# Substitutions in a minibinder against a DUF2757 protein

The target is a DUF2757 domain-containing protein from Idiomarinaceae. Its binding site comprises an exposed strand, the loop that follows it and the face of a neighbouring helix.

Target sequence: MKKTAEVAKETTVDIVCDICGKSVVPDAYRALQNNLSEFQDFAVLHASFGYGSSRDGEKVHFDLCEACFETLAEYIEKLKRV

Starting binder, 77 residues: GHIVRVPFPAKGLEISVEVGSKSMKKAIDHLARLARDFAFLMSMAYSEKDRKEILKEADKRVDEAVAKEKKEAGLNN

The two are predicted to dock like this:
């Protein structure tokens, strides 16, 4: 008799842009792969804050499609200009 | 993918930006622009003195990453 248990194995089933909510994964790639963990054609922003900041202990993470990455970059440039 | 890491352990700040290269044309230029801009945005959580140091380190790390990626692109012909 084999004793078995289902152990949850994390499988990346989609990657979505955190701004627009659309998948960054092309249908063609999805048709070939069940685990999308190796798909890398998108932008990732990550930061963690420490002592001396107003956000100490906070972390931020964003996955972005190309369109939203460009939109965010333009918005940040406007903030840098008065 | 292309990545910039801006460690600043004296302030407990770590920033990373990664850009995939296959469908994002001019990924190296996008990496540089995004990494500087994200560092600027994150630095707003720090004092003006610390922000200046953070942005200086970010510029250094971006310049290093761009130089590395251009060298690797030249070596892959």
């Amino acid at each position: 008799m084999k004793k078995t248990a289902e152990v949850a194995k994390e499988t990346t089933v989609d990657i979505v842009c955190d701004i627009c909510g659309k998948s960054v994964v092309p249908d063609a790639y999805r048709a070939l792969q069940n685990n999308l963990s190796e798909f890398q054609d998108f932008a990732v922003l990550h930061a963690s804050f420490g002592y001396g900041s107003s956000r100490d202990g906070e972390k931020v993470h964003f996955d972005l499609c190309e369109a939203c990455f460009e939109t965010l970059a333009e918005y940040i440039e406007k903030l840098k200009r008065v | 993918g292309h990545i910039v890491r801006v460690p600043f352990p004296a302030k407990g700040l770590e920033i990373s930006v990664e850009v995939g290269s296959k469908s994002m044309k001019k990924a190296i230029d996008h990496l540089a622009r995004l990494a500087r801009d994200f560092a600027f945005l994150m630095s707003m959580a720090y004092s003006e003195k610390d922000r200046k140091e953070i942005l200086k380190e970010a510029d250094k790390r971006v310049d290093e990453a761009v130089a590395k990626e251009k060298k690797e692109a030249g070596l892959n012909n």

The binder's second strand pairs with the target backbone from Phe42 to Ser48. Its first helix lies across that target strand and target Phe69, Ala73 and Ile76, ending near target Phe49. All structures and binding outcomes here are computed predictions of the interface, and none has been checked by experiment.

Each candidate is made from, and compared with, the parent, meaning the best design so far. Substituted residues always belong to the binder.

## Valine in place of Leu13, serine in place of Glu14, methionine in place of Phe40

On the pairing strand, Leu13 grazes target Ser48 and Phe49, and Glu14 shares a backbone hydrogen bond with that serine. Phe40, on the first helix, rests against target Lys80. The candidate is predicted to diminish binding sharply. It has no reliably modelled position on the target, and the three effects cannot be separated.

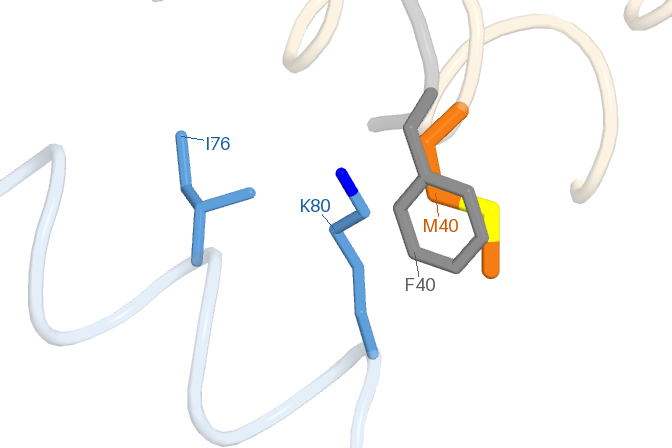
Methionine (orange) in place of Phe40 (gray), overlaid on the parent's pose, with target Ile76 and Lys80 in blue. Here and below, any dashes link polar atoms that lie close in one sampled model; the discussion ignores those that don't recur across predictions.

## Glutamate in place of Ser16, alanine in place of Asp37, tyrosine in place of Phe38, leucine in place of Phe40

Ser16 pairs with target His46. On the first helix, Asp37 and Phe40 both meet target Lys80, the former through a salt bridge, while Phe38 covers target Leu45, His46 and Ala47. Together the substitutions are predicted to diminish binding greatly. No dependable complex emerges. One possible cost is burying tyrosine's hydroxyl without a hydrogen-bond partner.

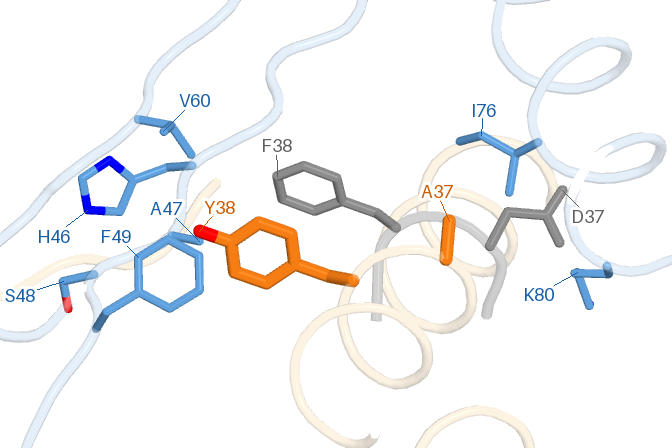
Tyrosine in place of Phe38 and alanine in place of Asp37, overlaid on the parent's pose near target His46, Ala47, Ile76 and Lys80.

## Methionine in place of Phe38

Here the only change is to the ring covering target Leu45, His46 and Ala47. It is predicted to diminish binding, and the binder's placement becomes uncertain. Methionine is also nonpolar, which suggests that phenylalanine's flat, rigid shape matters as well as its hydrophobicity.

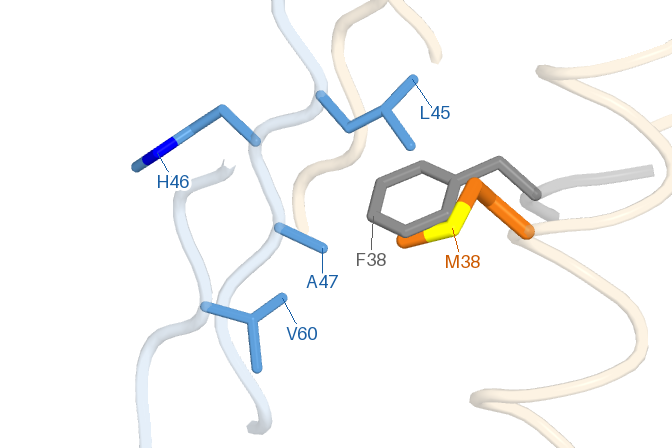
Methionine in place of Phe38, beside target Leu45, His46, Ala47 and Val60.

## Histidine in place of Ser21, isoleucine in place of Phe38, glutamate in place of Phe40, histidine in place of Ala45

Ser21 brushes target Asp41, and the two phenylalanines meet the target's strand and helix. Ala45 fits against target Phe49 and Arg55. This set is predicted to diminish binding, leaving the arrangement unresolved. Lost aromatic packing or crowding at position 45 could contribute.

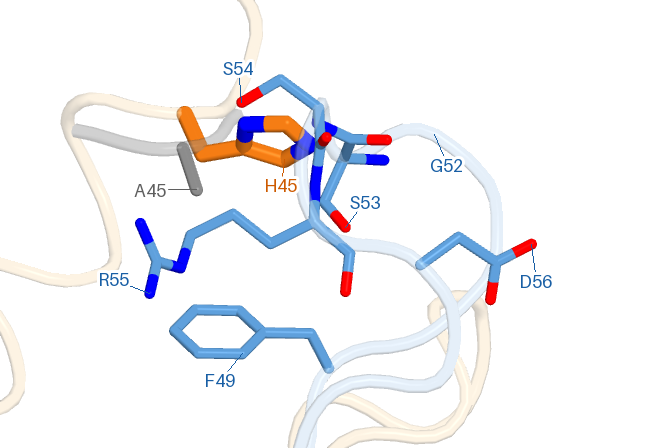
Histidine in place of Ala45, overlaid on the parent's pose near target Phe49, Ser54 and Arg55.

## Phenylalanine in place of Ile15, asparagine in place of Ser16, valine in place of Leu34, serine in place of Ala45

Ile15 and Ser16 run alongside target His46. Leu34 contacts target Leu45 and Phe69, and Ala45 meets target Phe49 and Arg55. Diminished binding is predicted, with no trustworthy docking. Valine's shorter reach and weaker preference for helices offer one explanation among several.

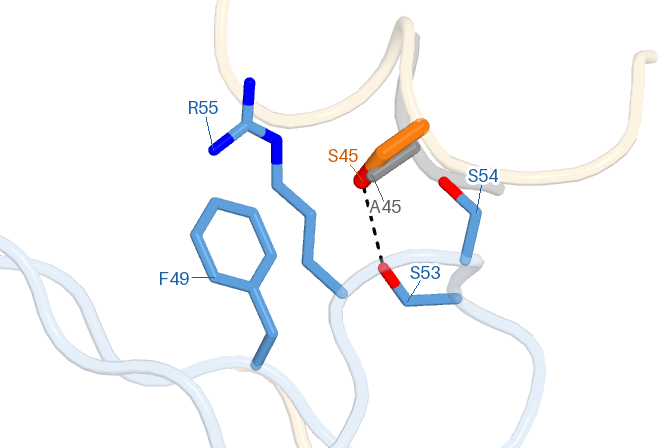
Serine in place of Ala45, with target Phe49, Ser53, Ser54 and Arg55.

## Serine in place of Gly12, histidine in place of Ser23, leucine in place of Phe38, glycine in place of Ser47

In the binder's loops, Gly12 hydrogen-bonds to the backbone of target Gly50, Ser47 skims target Gly52, and Ser23 has no lasting contact. Phe38 lies on the target strand. The combination is predicted to diminish binding severely. No clear bound structure is available to explain this, though it again removes the Phe38 ring.

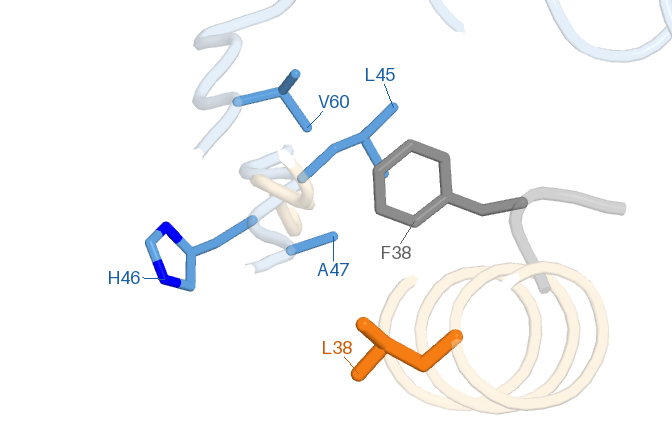
Leucine in place of Phe38, overlaid on the parent's pose near target Leu45, His46 and Ala47.

## Threonine in place of Pro7

Pro7 sits in the first strand and makes no consistent contact with the target. The substitution is predicted to boost binding, and this candidate becomes the parent.

Threonine makes no such contact either. Elsewhere, binder Ile3 now meets target Gln40, and binder Arg33 reaches target Phe69 and forms a salt bridge with target Glu70, while binder Leu41 loses target Ile76. The benefit is probably indirect: threonine suits strands and supplies the backbone NH that proline lacks.

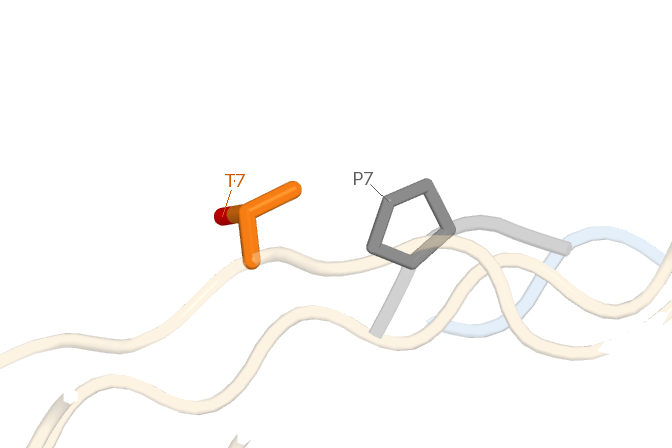
Threonine in place of Pro7, with the old binder overlaid on the new pose and no target residue close enough to draw.

## Arginine in place of His30, tyrosine in place of Arg33, tyrosine in place of Glu69

On the first helix, His30 touches target Glu66 and Phe69, and Arg33 engages target Phe69 and Glu70. Binder Glu69, on the second helix, has no regular target partner. These substitutions are predicted to boost binding, and all three are carried forward.

Arg30 keeps the histidine's packing and forms salt bridges with both target glutamates, while Tyr33 settles on target Ala73. Binder Leu41 regains target Ile76, binder Lys26 loses its bridge to target Glu66, and Tyr69 stays off the interface. A long, positive side chain between two acids plausibly helps, although no candidate isolates it.

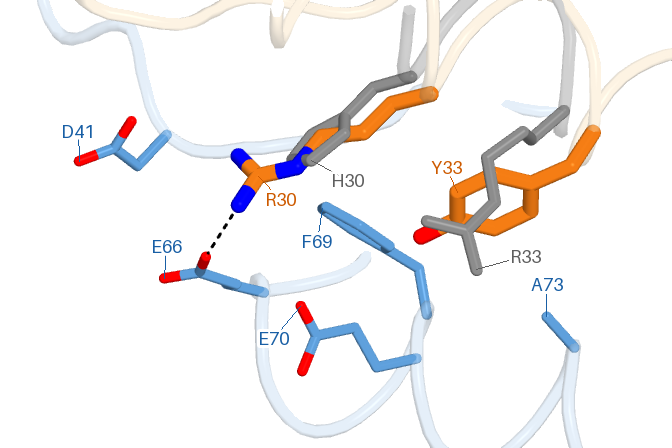
Arginine in place of His30 and tyrosine in place of Arg33, with target Glu66, Phe69, Glu70 and Ala73.

## Alanine in place of Asp37

Asp37 touches target Ile76 and forms a salt bridge with target Lys80, but also lies against the like-charged target Glu77. Predicted binding is essentially unchanged, so the parent stays. Alanine retains the Ile76 contact, and binder Ile3 picks up target Phe42. The lost attraction and relieved repulsion may roughly cancel.

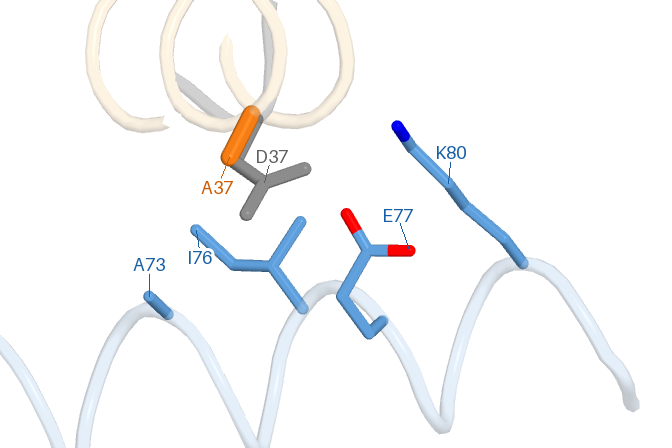
Alanine in place of Asp37, beside target Ile76, Glu77 and Lys80.

## Glutamate in place of His2 and of Ile3, proline in place of Ser21, tryptophan in place of Phe40

The backbone of His2 hydrogen-bonds to target Gln40, Ile3 has no persistent contact in this parent, and Ser21 grazes target Gln40 and Asp41. Phe40 lies on target Ile76, Leu79 and Lys80. The candidate is predicted to diminish binding substantially.

Tryptophan keeps those three contacts and proline stays peripheral, but neither glutamate engages the target. Added negative charge near target Asp41, or proline's disruption of the strand, may be responsible.

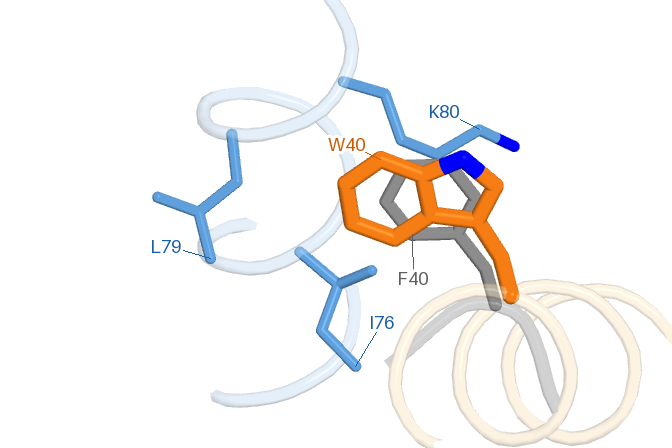
Tryptophan in place of Phe40, with target Ile76, Leu79 and Lys80.

## Asparagine in place of Glu14, glutamate in place of Gly20, arginine in place of Leu34

Glu14 and Gly20 pair through their backbones with target Ser48 and Phe42, respectively, and Leu34 leans on target Phe69. The prediction is for greatly diminished binding, without a credible complex. Introducing charges at a strand glycine and a nonpolar packing site could be costly at either position.

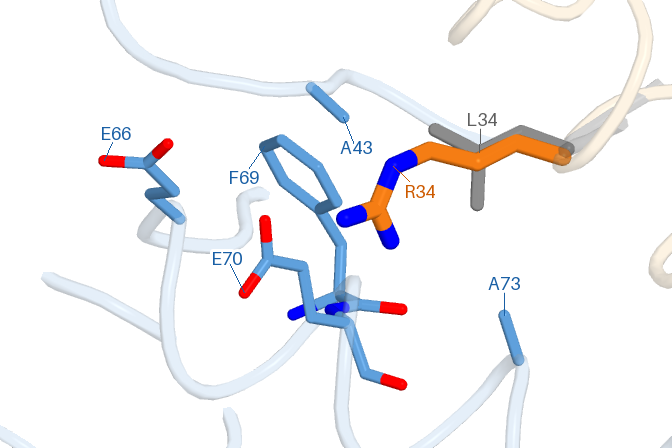
Arginine in place of Leu34, overlaid on the parent's pose near target Ala43, Phe69 and Ala73.

## Serine in place of Phe40

A small polar group replaces the ring that spans target Ile76, Leu79 and Lys80. This is predicted to diminish binding. Serine only just reaches the lysine, and although binder Val19 gains contact with target Phe69, that apparently does not make up for the lost nonpolar surface.

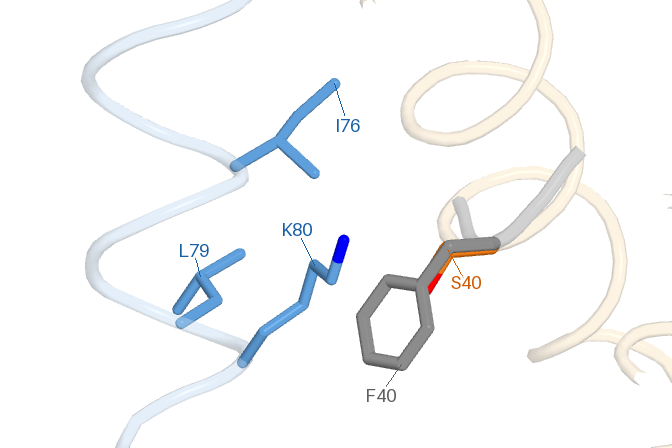
Serine in place of Phe40, with target Ile76, Leu79 and Lys80.

## Asparagine in place of Met42

Met42, late in the first helix, nestles against target Ala47 and Phe49. Asparagine is predicted to diminish binding steeply, and the binder cannot be placed with confidence. A shorter, polar side chain probably leaves this hydrophobic patch poorly covered.

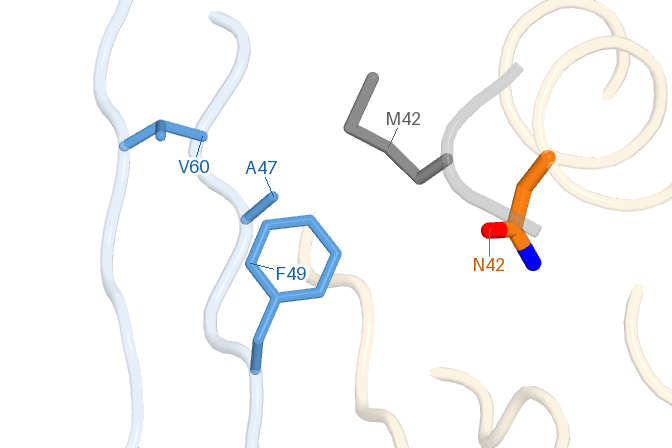
Asparagine in place of Met42, near target Ala47, Phe49 and Val60.

## Leucine in place of Ser21

Ser21 ends the pairing strand, in glancing contact with target Gln40 and Asp41. The substitution is predicted to leave binding about level and is not kept. Leucine reaches target Glu66 and Phe69, but binder Arg30 loses its salt bridge to that glutamate, perhaps offsetting the new packing.

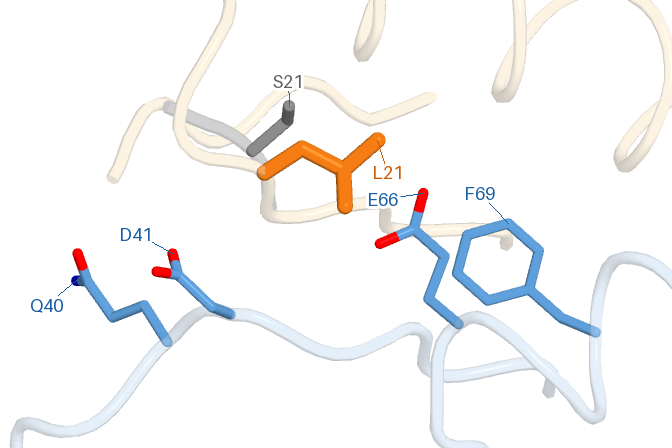
Leucine in place of Ser21, with target Gln40, Asp41, Glu66 and Phe69.

## Isoleucine in place of Glu14, glutamate in place of Gly20, valine in place of Phe38

Glu14 and Gly20 bond to the target backbone, and Phe38 contacts target Leu45, His46, Ala47 and, in this parent, Phe62. The trio is predicted to diminish binding heavily. Its contacts are uncertain, but valine is probably too small to replace the ring, and glutamate may crowd position 20.

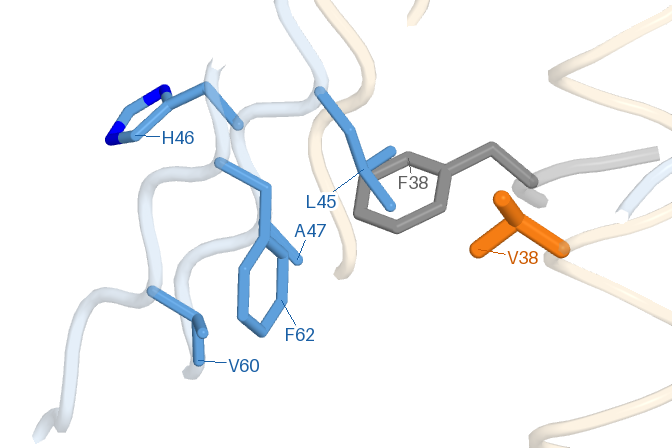
Valine in place of Phe38, with target Leu45, His46, Ala47 and Phe62.

## Isoleucine in place of Leu13, methionine in place of Glu14, aspartate in place of Ser16, glutamate in place of Val19

All four lie on the pairing strand. Leu13 meets target Phe49, Glu14 and Ser16 pair with target Ser48 and His46, and Val19 skims target Phe42 and Ala43. Binding is predicted to diminish sharply, and no convincing placement is found. Aspartate is a poor strand former, and glutamate may bring charge into a nonpolar setting, so either could disturb the pairing.

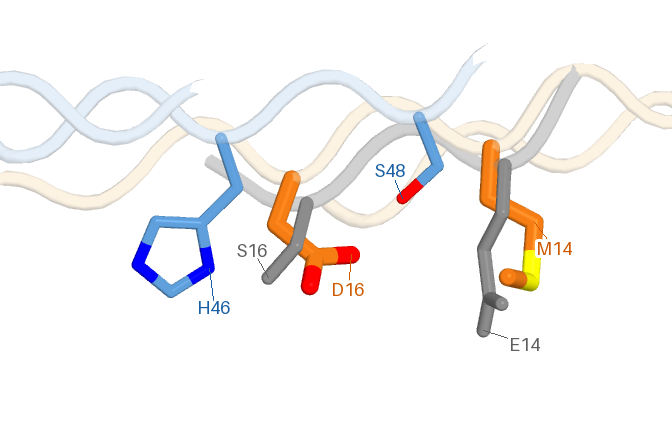
Aspartate in place of Ser16 and methionine in place of Glu14, with target His46 and Ser48.

## Serine in place of Gly1

The binder's first residue makes only slight contact with target Gln40. Predicted binding holds roughly steady, and the parent is retained. Serine hydrogen-bonds to target Asp41, and binder Val19 meets target Phe69. A bond at a presumably mobile chain end may add little, since water competes for it.

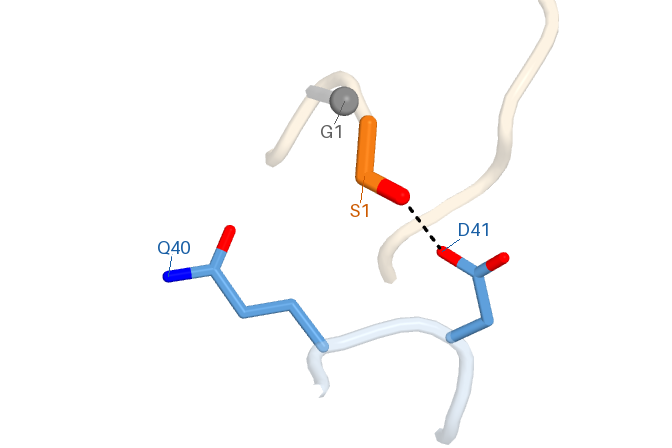
Serine in place of Gly1, beside target Gln40 and Asp41.

## Tryptophan in place of Met42

A bulky double ring replaces the flexible chain lying on target Ala47 and Phe49. It is predicted to diminish binding greatly, with no well-defined complex. Taken with the asparagine result, this suggests a snug site that needs the right size as well as nonpolar character.

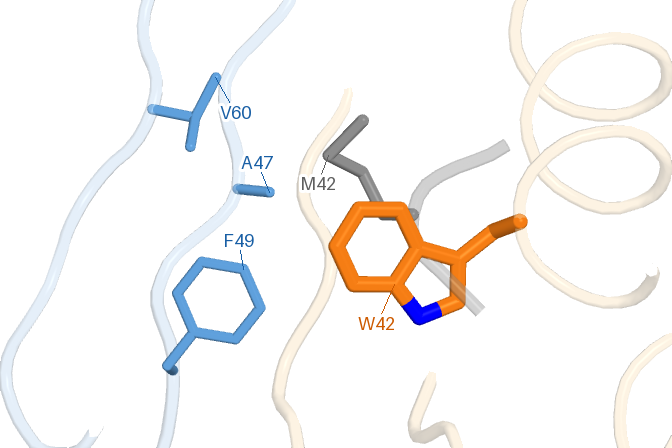
Tryptophan in place of Met42, near target Ala47, Phe49 and Val60.

## Isoleucine in place of Glu18, proline in place of Met24, glycine in place of Ala32, asparagine in place of Asp50

Glu18 pairs with the backbone of target Val44, while the other three sit in helices without sustained target contact. The candidate is predicted to boost binding, and all four substitutions are kept.

Ile18 preserves the backbone bond and adds side-chain packing against that valine; the other positions remain out of contact. Isoleucine is hydrophobic and favors strands, making it the likeliest contributor, though it is not tested alone.

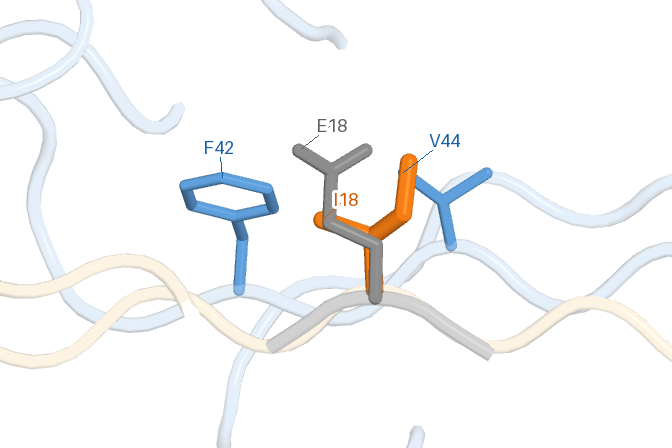
Isoleucine in place of Glu18, with target Phe42 and Val44.

## The resulting design

The last candidate is the best overall, with predicted binding far above the starting design's. It carries Thr7, Ile18, Pro24, Arg30, Gly32, Tyr33, Asn50 and Tyr69.

Final sequence: GHIVRVTFPAKGLEISVIVGSKSPKKAIDRLGYLARDFAFLMSMAYSEKNRKEILKEADKRVDEAVAKYKKEAGLNN

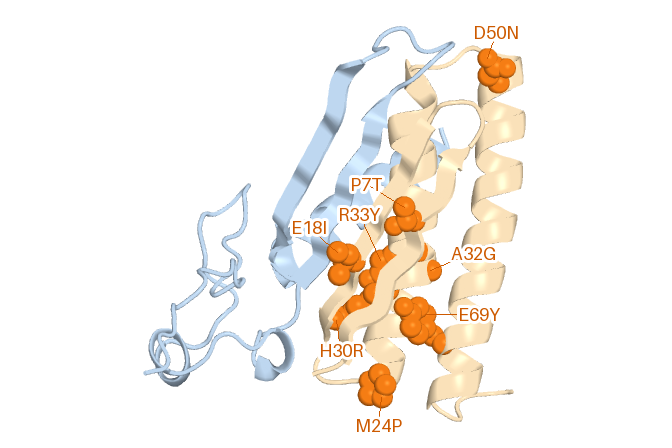
The whole final complex, with the target pale blue, the binder pale orange and side chains that differ from the start as orange spheres.

## What this target wants from a binder

The predictions favor a regular strand, with binder positions 12, 14, 16, 18 and 20 bonded to the target backbone from Gly50 to Phe42. Strand-forming residues appear to help: threonine at 7 behind the interface, and probably isoleucine at 18 against target Val44. Acids at 16, 19 or 20 warrant caution, though they appear only alongside other substitutions.

On the first helix, the predictions favor closely fitted nonpolar side chains: Phe38 over the target strand, Phe40 against the target helix, and Met42 among target Ala47, Phe49 and Val60. They argue against replacing the ring at 38, making 40 small and polar, or making 42 either polar or bulky. Nearby, binder Ala45 and Tyr46 cover target Phe49 and the adjoining loop.

Facing the target helix, the favored combination is a positive residue at 30 for target Glu66 and Glu70, with an aromatic at 33 over target Ala73. The charge at 37 seems dispensable, and the extra contacts obtained at positions 1 and 21 bring no clear predicted gain.